The target was a CBS domain-containing protein from Bacillota.

Target sequence: MVHHKKVRDVMIPLADYATVGEDATLKDAIEVMRRALTRAKGDTYIRCLLVLDKEQQPRGILTLRDLIRAIEPGFADPQKLAETIQWAASKPEFGWDKFFDEQQARERTRKTVKDVMRQVKLITVEADAPLLHAAFLMVKHNIGRLPVTEGDRVVGMVRLNEVFMEITGAVTA

Starting minibinder: GYSIYKAIQMLTDILIKLNRKLRELEEKGEENSEEYKQIKREKDEVGDSIKSLLERLQHELEKEDLSDFVSPEEFEEQ

Structure prediction before any mutation:
Amino acid sequence: MVHHKKVRDVMIPLADYATVGEDATLKDAIEVMRRALTRAKGDTYIRCLLVLDKEQQPRGILTLRDLIRAIEPGFADPQKLAETIQWAASKPEFGWDKFFDEQQARERTRKTVKDVMRQVKLITVEADAPLLHAAFLMVKHNIGRLPVTEGDRVVGMVRLNEVFMEITGAVTA
Amino acid sequence: GYSIYKAIQMLTDILIKLNRKLRELEEKGEENSEEYKQIKREKDEVGDSIKSLLERLQHELEKEDLSDFVSPEEFEEQ
């Protein structure tokens, strides 16, 4: 019965979720994101990484667009992109390959995750909380996923997808 | 609905046309004409509009990227 389910019963364990340490390099974060995108076939689509400290507490979010902007501002930084568009519009031919400096992009991957991550307040839920409490929090805060904790440590992620599947499975059986 | 993407595309097309007109006048040696000066002012205004739209687009995309973790209302309140 769905009201007896705990969050831990349906969560994605931390080992299976895309996370990165705040002190990791952007190179490490990019590798994590690349693996997550390779595995994403609908059910595991990832637009961002959860950023954790050394004690597995949530520190922030690092998006795919944040990573791109950090290594190549000319494609994702609005000010730089506007300059690029104006320059390109002045030319009879346009080649985007001239705006990607591979050496400089490689140097930028040495920055740390905390230098570029978004520091946002995350709503979390205890692993032993009822699953319907996670559903309530998602509706109350209008959000689709919650880090799952044991005390202050993140141990997984629960998504609206898992909540939907459990609730609707119970009422359509 | 009219989107920010389409507005940027339209302004970029205008910018291309303005640059073509500027090059034609330059080939005629008319860089000091009032027509040339007016087209340069229009070009600057279009460039500013493209920048403003890109800033708004980035804001909306960031809000969407974070929407699983931060409600749109909380994002705007930051």
């Amino acid at each position: 019965m769905v009201h007896h389910k705990k969050v831990r019963d349906v969560m994605i364990p931390l080992a299976d979720y895309a996370t990165v340490g705040e002190d990791a390099t952007l190179k490490d974060a990019i590798e994590v994101m690349r693996r997550a995108l390779t595995r994403a076939k609908g059910d595991t689509y990832i637009r961002c990484l959860l950023v954790l400290d050394k004690e597995q507490q949530p520190r922030g979010i690092l998006t795919l667009r944040d990573l791109i902007r950090a290594i190549e501002p000319g494609f994702a930084d609005p000010q730089k992109l506007a300059e690029t568009i104006q320059w390109a519009a002045s030319k009879p031919e346009f080649g985007w390959d001239k705006f990607f400096d591979e050496q400089q992009a490689r140097e930028r991957t040495r920055k740390t995750v905390k230098d570029v991550m978004r520091q946002v307040k995350l709503i979390t839920v205890e692993a032993d909380a009822p699953l319907l409490h996670a559903a309530f929090l998602m509706v109350k805060h209008n959000i689709g996923r919650l880090p799952v904790t044991e005390g202050d440590r993140v141990v997984g992620m629960v998504r609206l997808n898992e909540v939907f599947m459990e609730i609707t499975g119970a009422v359509t059986a | 609905g009219y989107s920010i993407y389409k507005a940027i595309q339209m302004l970029t097309d205008i910018l291309i046309k303005l640059n073509r007109k500027l090059r034609e006048l330059e080939e005629k040696g008319e860089e000091n004409s009032e027509e040339y000066k007016q087209i340069k002012r229009e070009k600057d205004e279009v460039g500013d509009s493209i920048k403003s739209l890109l800033e708004r687009l980035q804001h909306e995309l960031e809000k969407e990227d974070l929407s699983d973790f931060v409600s749109p209302e909380e994002f705007e309140e930051q």

All structures and binding outcomes here came from computation, not measurement.

## Mutant 1: V70I

V70I left predicted binding essentially unchanged. Val70, in a binder loop, rested against the target's Val120, and the slightly larger isoleucine found no additional partner. The binder's Glu62 also came near the like-charged target Asp66. The starting design remained the incumbent.

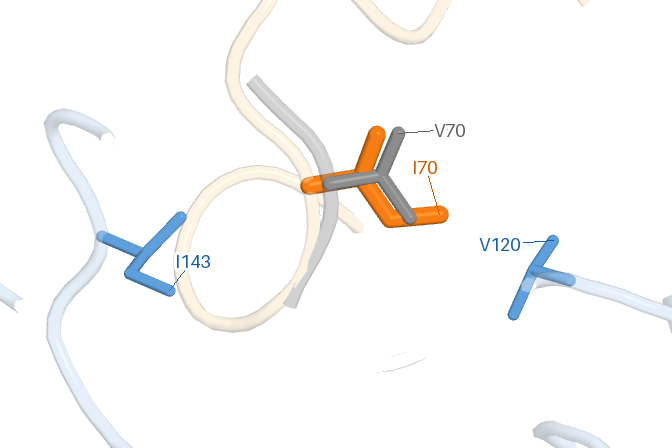
V70I near Val120 and Ile143, with the old side chain in gray, the new one in orange and target residues in blue. Only one of the repeated predictions is pictured each time, with dashes for its possible hydrogen bonds; the text counts only contacts that most of the models share.

## Mutant 2: L54F, L61D, D65E

Together, L54F, L61D and D65E were predicted to weaken binding sharply. On the binder's second helix, Leu54 had nestled against target Pro78, Leu81 and Ala82, Leu61 had touched target Arg65, and Asp65 had formed a salt bridge with that arginine. The mutant could not be placed reliably, leaving the responsible mutation unknown, and it was dropped.

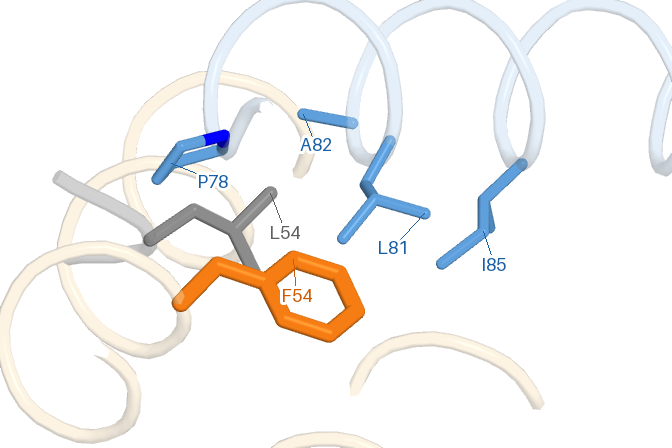
L54F beside target Pro78, Leu81, Ala82 and Ile85.

## Mutant 3: L61E

With L61E, predicted binding stayed about the same. The glutamate kept leucine's contact with target Arg65 and added a salt bridge to it. Perhaps the cost of stripping water from the charges offset their attraction. The incumbent stayed.

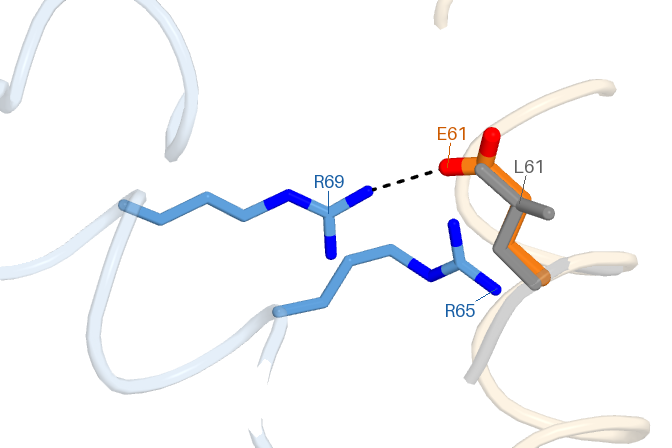
L61E with target Arg65 and Arg69.

## Mutant 4: L54R

L54R was predicted to destabilize the complex severely. No dependable binding arrangement emerged, but leucine's former neighbors on the target, Pro78, Leu81 and Ala82, were all nonpolar and probably made poor company for a long, charged side chain. Leu54 was retained.

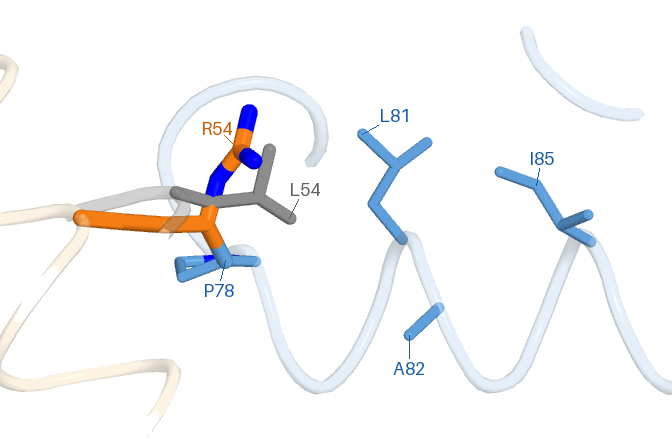
L54R against target Pro78, Leu81, Ala82 and Ile85.

## Mutant 5: D68E, F69R

Predicted binding fell steeply with D68E and F69R. In the binder's loop, Asp68 had made backbone hydrogen bonds with target Gly144 and Arg145, plus a salt bridge to the latter. Phe69 had lain among target Cys48, Ile61, Leu122, Arg145 and Met157. Putting a positive charge into that mostly hydrophobic pocket was a plausible cause, although the mutant's placement was uncertain and the mutations were not separated. Neither was kept.

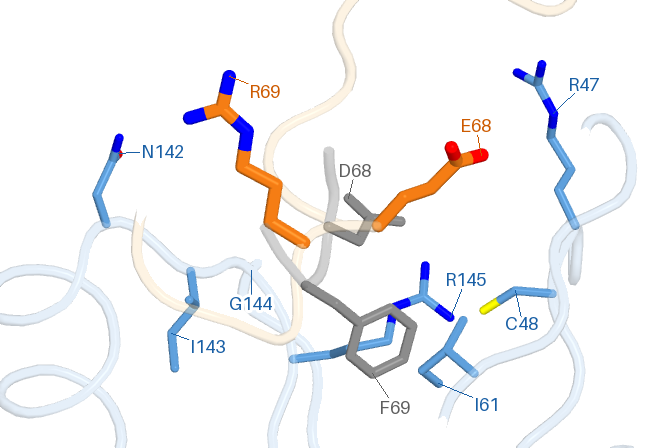
D68E and F69R among target residues including Cys48, Ile61, Gly144 and Arg145.

## Mutant 6: E74W

E74W reduced predicted binding. Glu74, on the binder's third helix, had only grazed target His141, and the tryptophan mutant had no trustworthy docked structure. So faint a contact did not explain the loss. The incumbent held.

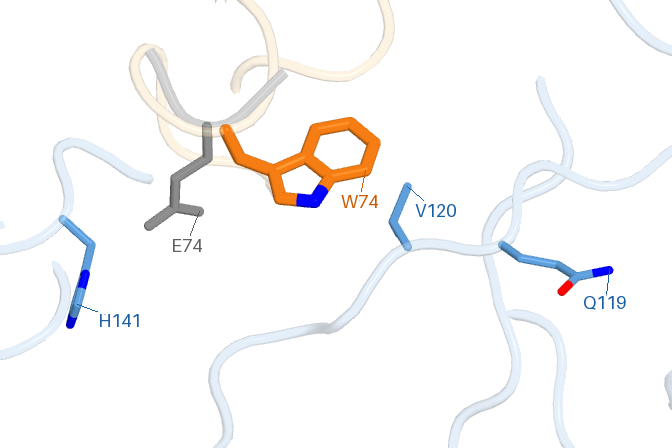
E74W near target Gln119, Val120 and His141.

## Mutant 7: L66F, D68E, S71E

The combination of L66F, D68E and S71E was predicted to weaken binding greatly and was discarded. Binder Leu66 had sat against target Ile61 and Arg118, while Ser71 had merely brushed target residues 141 to 143. A bulkier ring at 66 or a longer acid at 68 might have disturbed the neighboring backbone hydrogen bonds, but the modelled complex was too uncertain to tell.

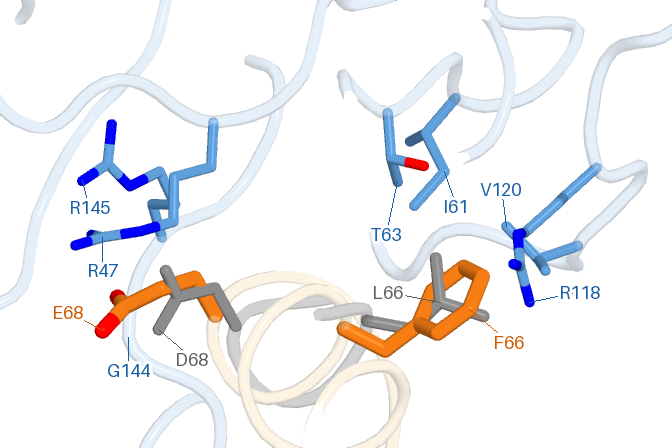
L66F and D68E with target residues including Ile61, Arg118, Gly144 and Arg145.

## Mutant 8: L66P, E73P

L66P with E73P was predicted to destabilize the complex markedly, leaving no convincing fit. Binder Leu66 had covered target Ile61 and Arg118, whereas Glu73 had scarcely reached target Asn142. Both sat in helices, which proline can distort because it lacks a backbone hydrogen-bond donor. Neither proline was carried forward.

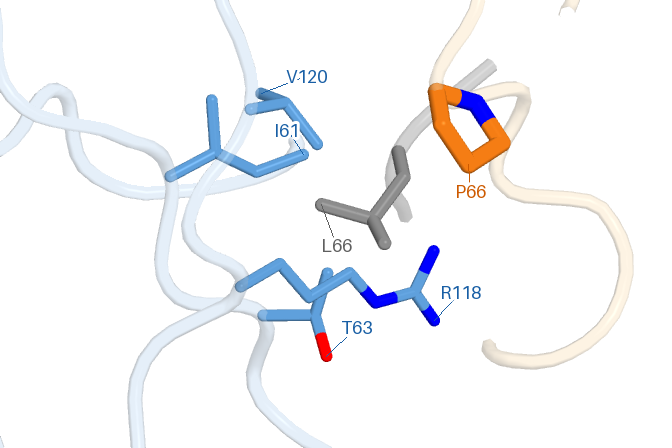
L66P near target Ile61, Thr63, Arg118 and Val120.

## Mutant 9: S67N, F69Y

Predicted binding declined with S67N and F69Y. Binder Ser67 had only skimmed target Asn142, Ile143 and Gly144, while Phe69 had occupied the pocket by target Ile61 and Leu122. Tyrosine's hydroxyl may have been unwelcome there, but with two mutations and unresolved contacts, that remained a guess. The incumbent was kept.

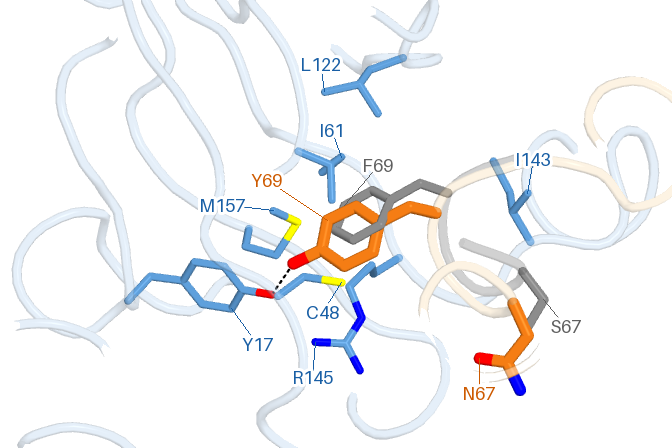
S67N and F69Y with target residues including Cys48, Ile61, Leu122, Ile143 and Met157.

## Mutant 10: L15M, K51R, V70A

L15M, K51R and V70A brought a large drop in predicted binding. They altered three separate contacts: binder Leu15 with target Gln86 and Ala89, Lys51 with target Gln79 and Ala82, and Val70 with target Val120. Alanine would offer less hydrophobic surface, but no reliable structure showed which change mattered. All three were set aside.

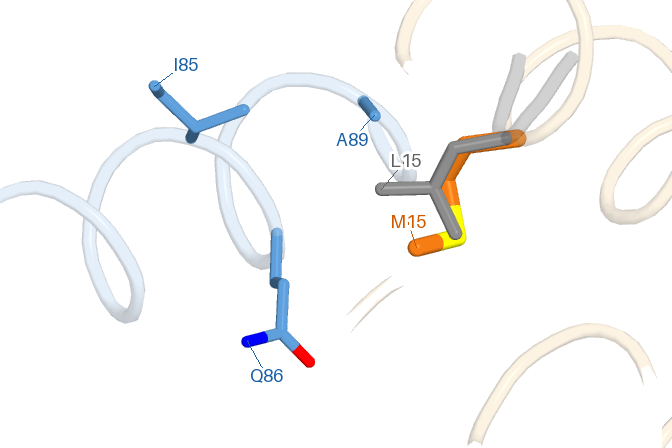
L15M, with the mutant overlaid on the earlier design's pose, near target Ile85, Gln86 and Ala89.

## Mutant 11: Q58F

Q58F was predicted to strengthen binding. Gln58, on the binder's second helix, had touched only target Pro78, whereas phenylalanine also reached Ala76 and Leu81. The ring probably buried more of the nonpolar patch that binder Leu54 already used, one helical turn away. This mutant became the incumbent.

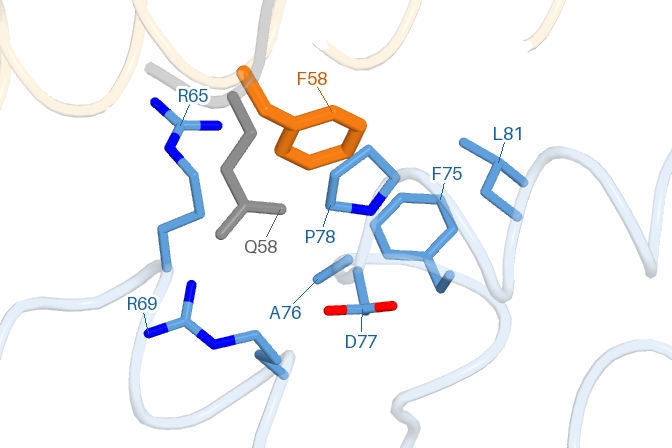
Q58F among target residues including Ala76, Pro78 and Leu81.

## Mutant 12: E62L

With E62L, predicted binding was greatly reduced. Binder Glu62 had formed salt bridges with target Arg69 and Arg118, which leucine could not replace. The mutant's position was uncertain, but the loss suggested that these arginines needed a negative partner. The acid stayed.

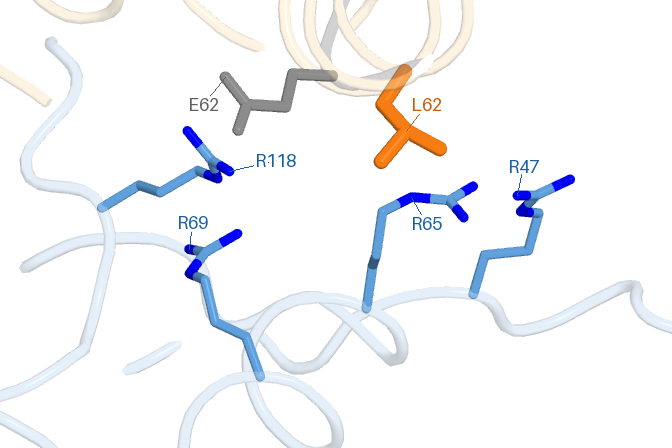
E62L, with the mutant overlaid on the earlier design's pose, near target Arg47, Arg65, Arg69 and Arg118.

## Mutant 13: T12V, N19F, E62D

T12V, N19F and E62D together were predicted to stabilize the complex. On the binder's first helix, Val12 kept threonine's contact with target Ile85, now without a polar hydroxyl. Phe19 gave up asparagine's hydrogen bond to the target Ala89 backbone and lay against Ala89 and Ser90. Asp62 preserved both salt bridges and added one to target Arg65, despite lying near the negative target Asp66.

Elsewhere, binder Asp65 gained contact with target Thr63, and binder Ile50 lost touch with target Ile85. Better nonpolar packing or charge pairing could each have helped, so no single mutation earned the credit. All three entered the incumbent.

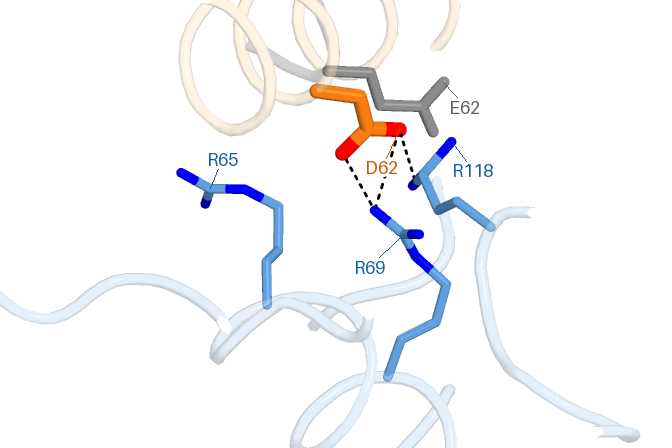
E62D with target Arg65, Arg69 and Arg118.

## Mutant 14: S67G, E76D

S67G and E76D were predicted to weaken binding and were not adopted. Glycine lost binder Ser67's marginal contact with target Arg47, and neither acid at binder position 76 engaged the target steadily. Binder Phe58 also lost a contact it had been making with target Arg65. Glycine may have loosened the end of the second helix, though these small shifts offered no firm explanation.

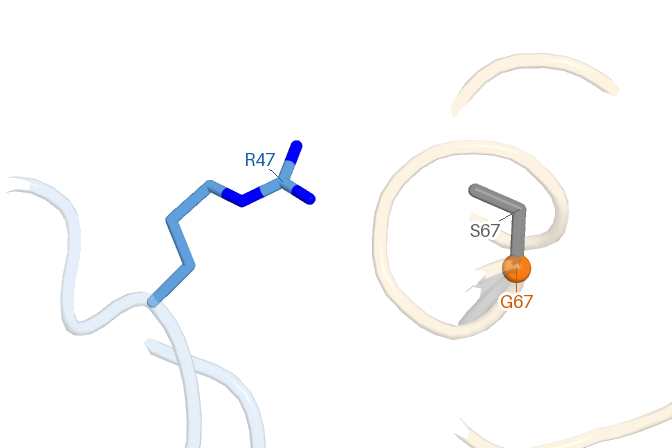
S67G near target Arg47.

## Mutant 15: F58Y, L61E

Predicted binding improved with F58Y and L61E. Binder Tyr58 stayed on target Pro78 and Leu81, traded Arg65 and Ala76 for Arg69 and Asp77, and hydrogen-bonded to the Phe75 backbone. Binder Glu61 formed salt bridges with target Arg65 and Arg69, while Asp62 lost its bridge to Arg65. Farther away, binder Ile16 met target Phe94, and Lys51 gained a hydrogen bond to target Gln79.

L61E alone had made little difference earlier, which hinted at a role for tyrosine's hydroxyl, but the surrounding binder residues had since changed. The pair joined the incumbent.

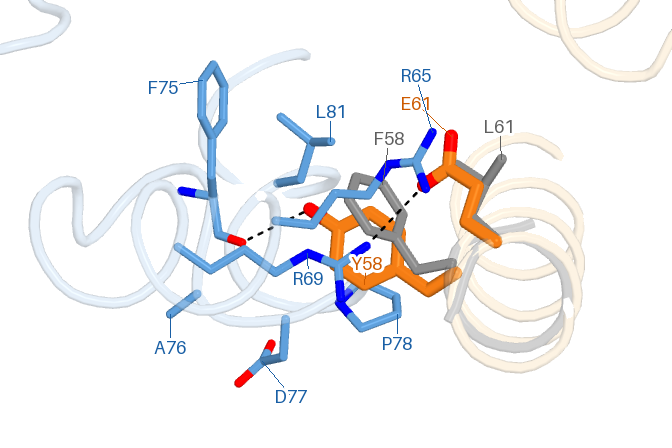
F58Y and L61E with target residues including Arg65, Arg69, Phe75, Pro78 and Leu81.

## Mutant 16: L54M, Y58W, L66F

L54M, Y58W and L66F were predicted to destabilize the complex substantially. Binder Leu54 and Tyr58 had shared target Pro78 and Leu81, and Leu66 had rested on target Ile61 and Arg118. Tryptophan removed the tyrosine hydroxyl, and the larger rings may have crowded the interface, but no credible arrangement was available to confirm either idea. The incumbent stood.

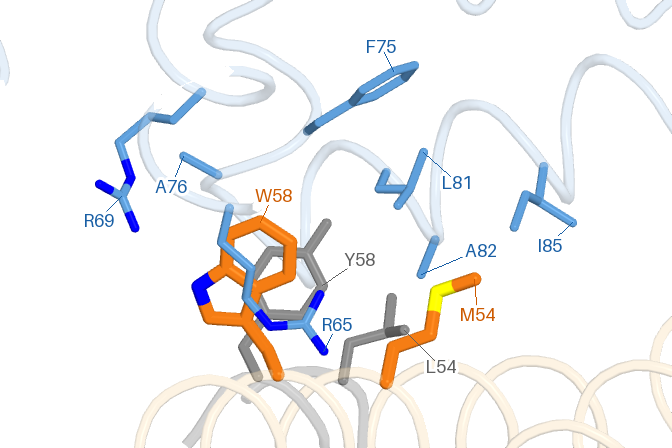
L54M and Y58W near target residues including Phe75, Leu81, Ala82 and Ile85.

## Mutant 17: S3F, V70I

S3F with V70I lowered predicted binding. Binder position 3 had no lasting target contact before or after, and Ile70 touched target Val120 just as valine had. Two distant interactions disappeared: binder Lys51's hydrogen bond to target Gln79 and binder Glu61's salt bridge to target Arg69. The local contacts did not account for this, and neither mutation was retained.

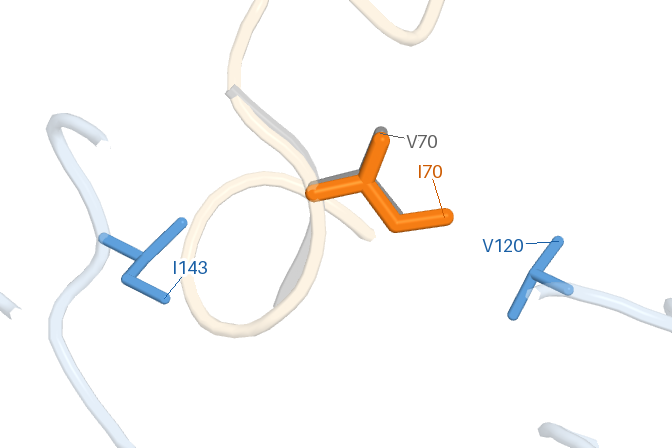
V70I beside target Val120 and Ile143.

## Mutant 18: F19L, K51Q, D68F

F19L, K51Q and D68F were predicted to weaken binding drastically. Binder Phe19 had spanned target Gln86, Ala89 and Ser90, Lys51 had hydrogen-bonded to target Gln79, and Asp68 had paired with target Arg145. Phenylalanine could not supply that last salt bridge, although the other mutations may also have contributed. The mutant settled into no reliable position and was dropped.

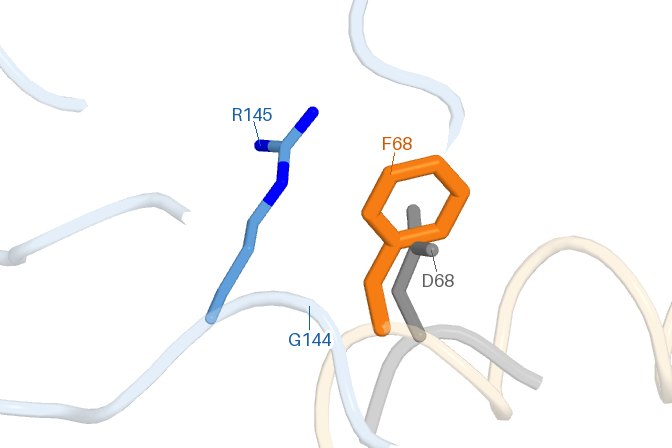
D68F next to target Gly144 and Arg145.

## The design and its interface

Mutant 15 was the best design overall. It carried T12V, N19F, Q58Y, L61E and E62D, and its predicted binding was far better than the starting design's, with a confidently modelled interface.

Final sequence: GYSIYKAIQMLVDILIKLFRKLRELEEKGEENSEEYKQIKREKDEVGDSIKSLLERLYHEEDKEDLSDFVSPEEFEEQ

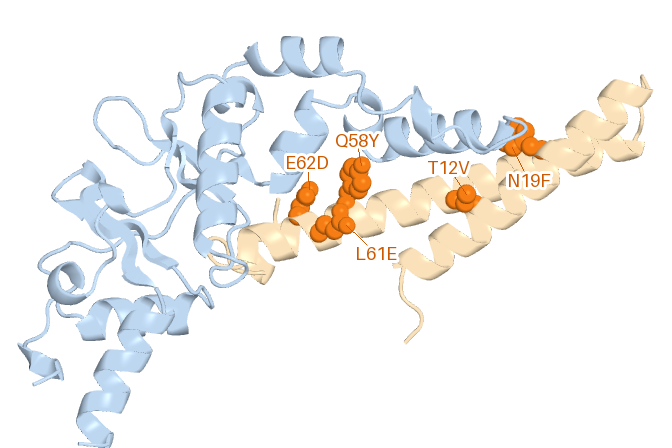
The whole final complex, with the target in pale blue, the binder in pale orange and side chains differing from the start as orange spheres.

The predictions favored nonpolar coverage of the target's surface from Pro78 to Phe94. The binder's first helix supplied Val12, Leu15, Ile16 and Phe19, with Arg23 hydrogen-bonding to the target Ser90 backbone. Its second helix supplied Lys51 toward target Gln79, leucine at 54 and an aromatic ring at 58, with tyrosine also reaching the target Phe75 backbone.

The target's Arg47, Arg65, Arg69 and Arg118 were met by acids at binder positions 61, 62, 64 and 65. The evidence for needing a negative charge was strongest at 62, while the acid at 61 was neutral when tried alone. Beyond them, the favored arrangement kept binder Leu66 on target Ile61, Asp68 paired with target Gly144 and Arg145, Phe69 in its hydrophobic pocket and Val70 on target Val120.

The predictions argued most directly against arginine at binder position 54, leucine at 62 and tryptophan at 74. Combined mutations gave more tentative warnings against helical prolines, larger side chains at 66, and replacing Asp68 or Phe69.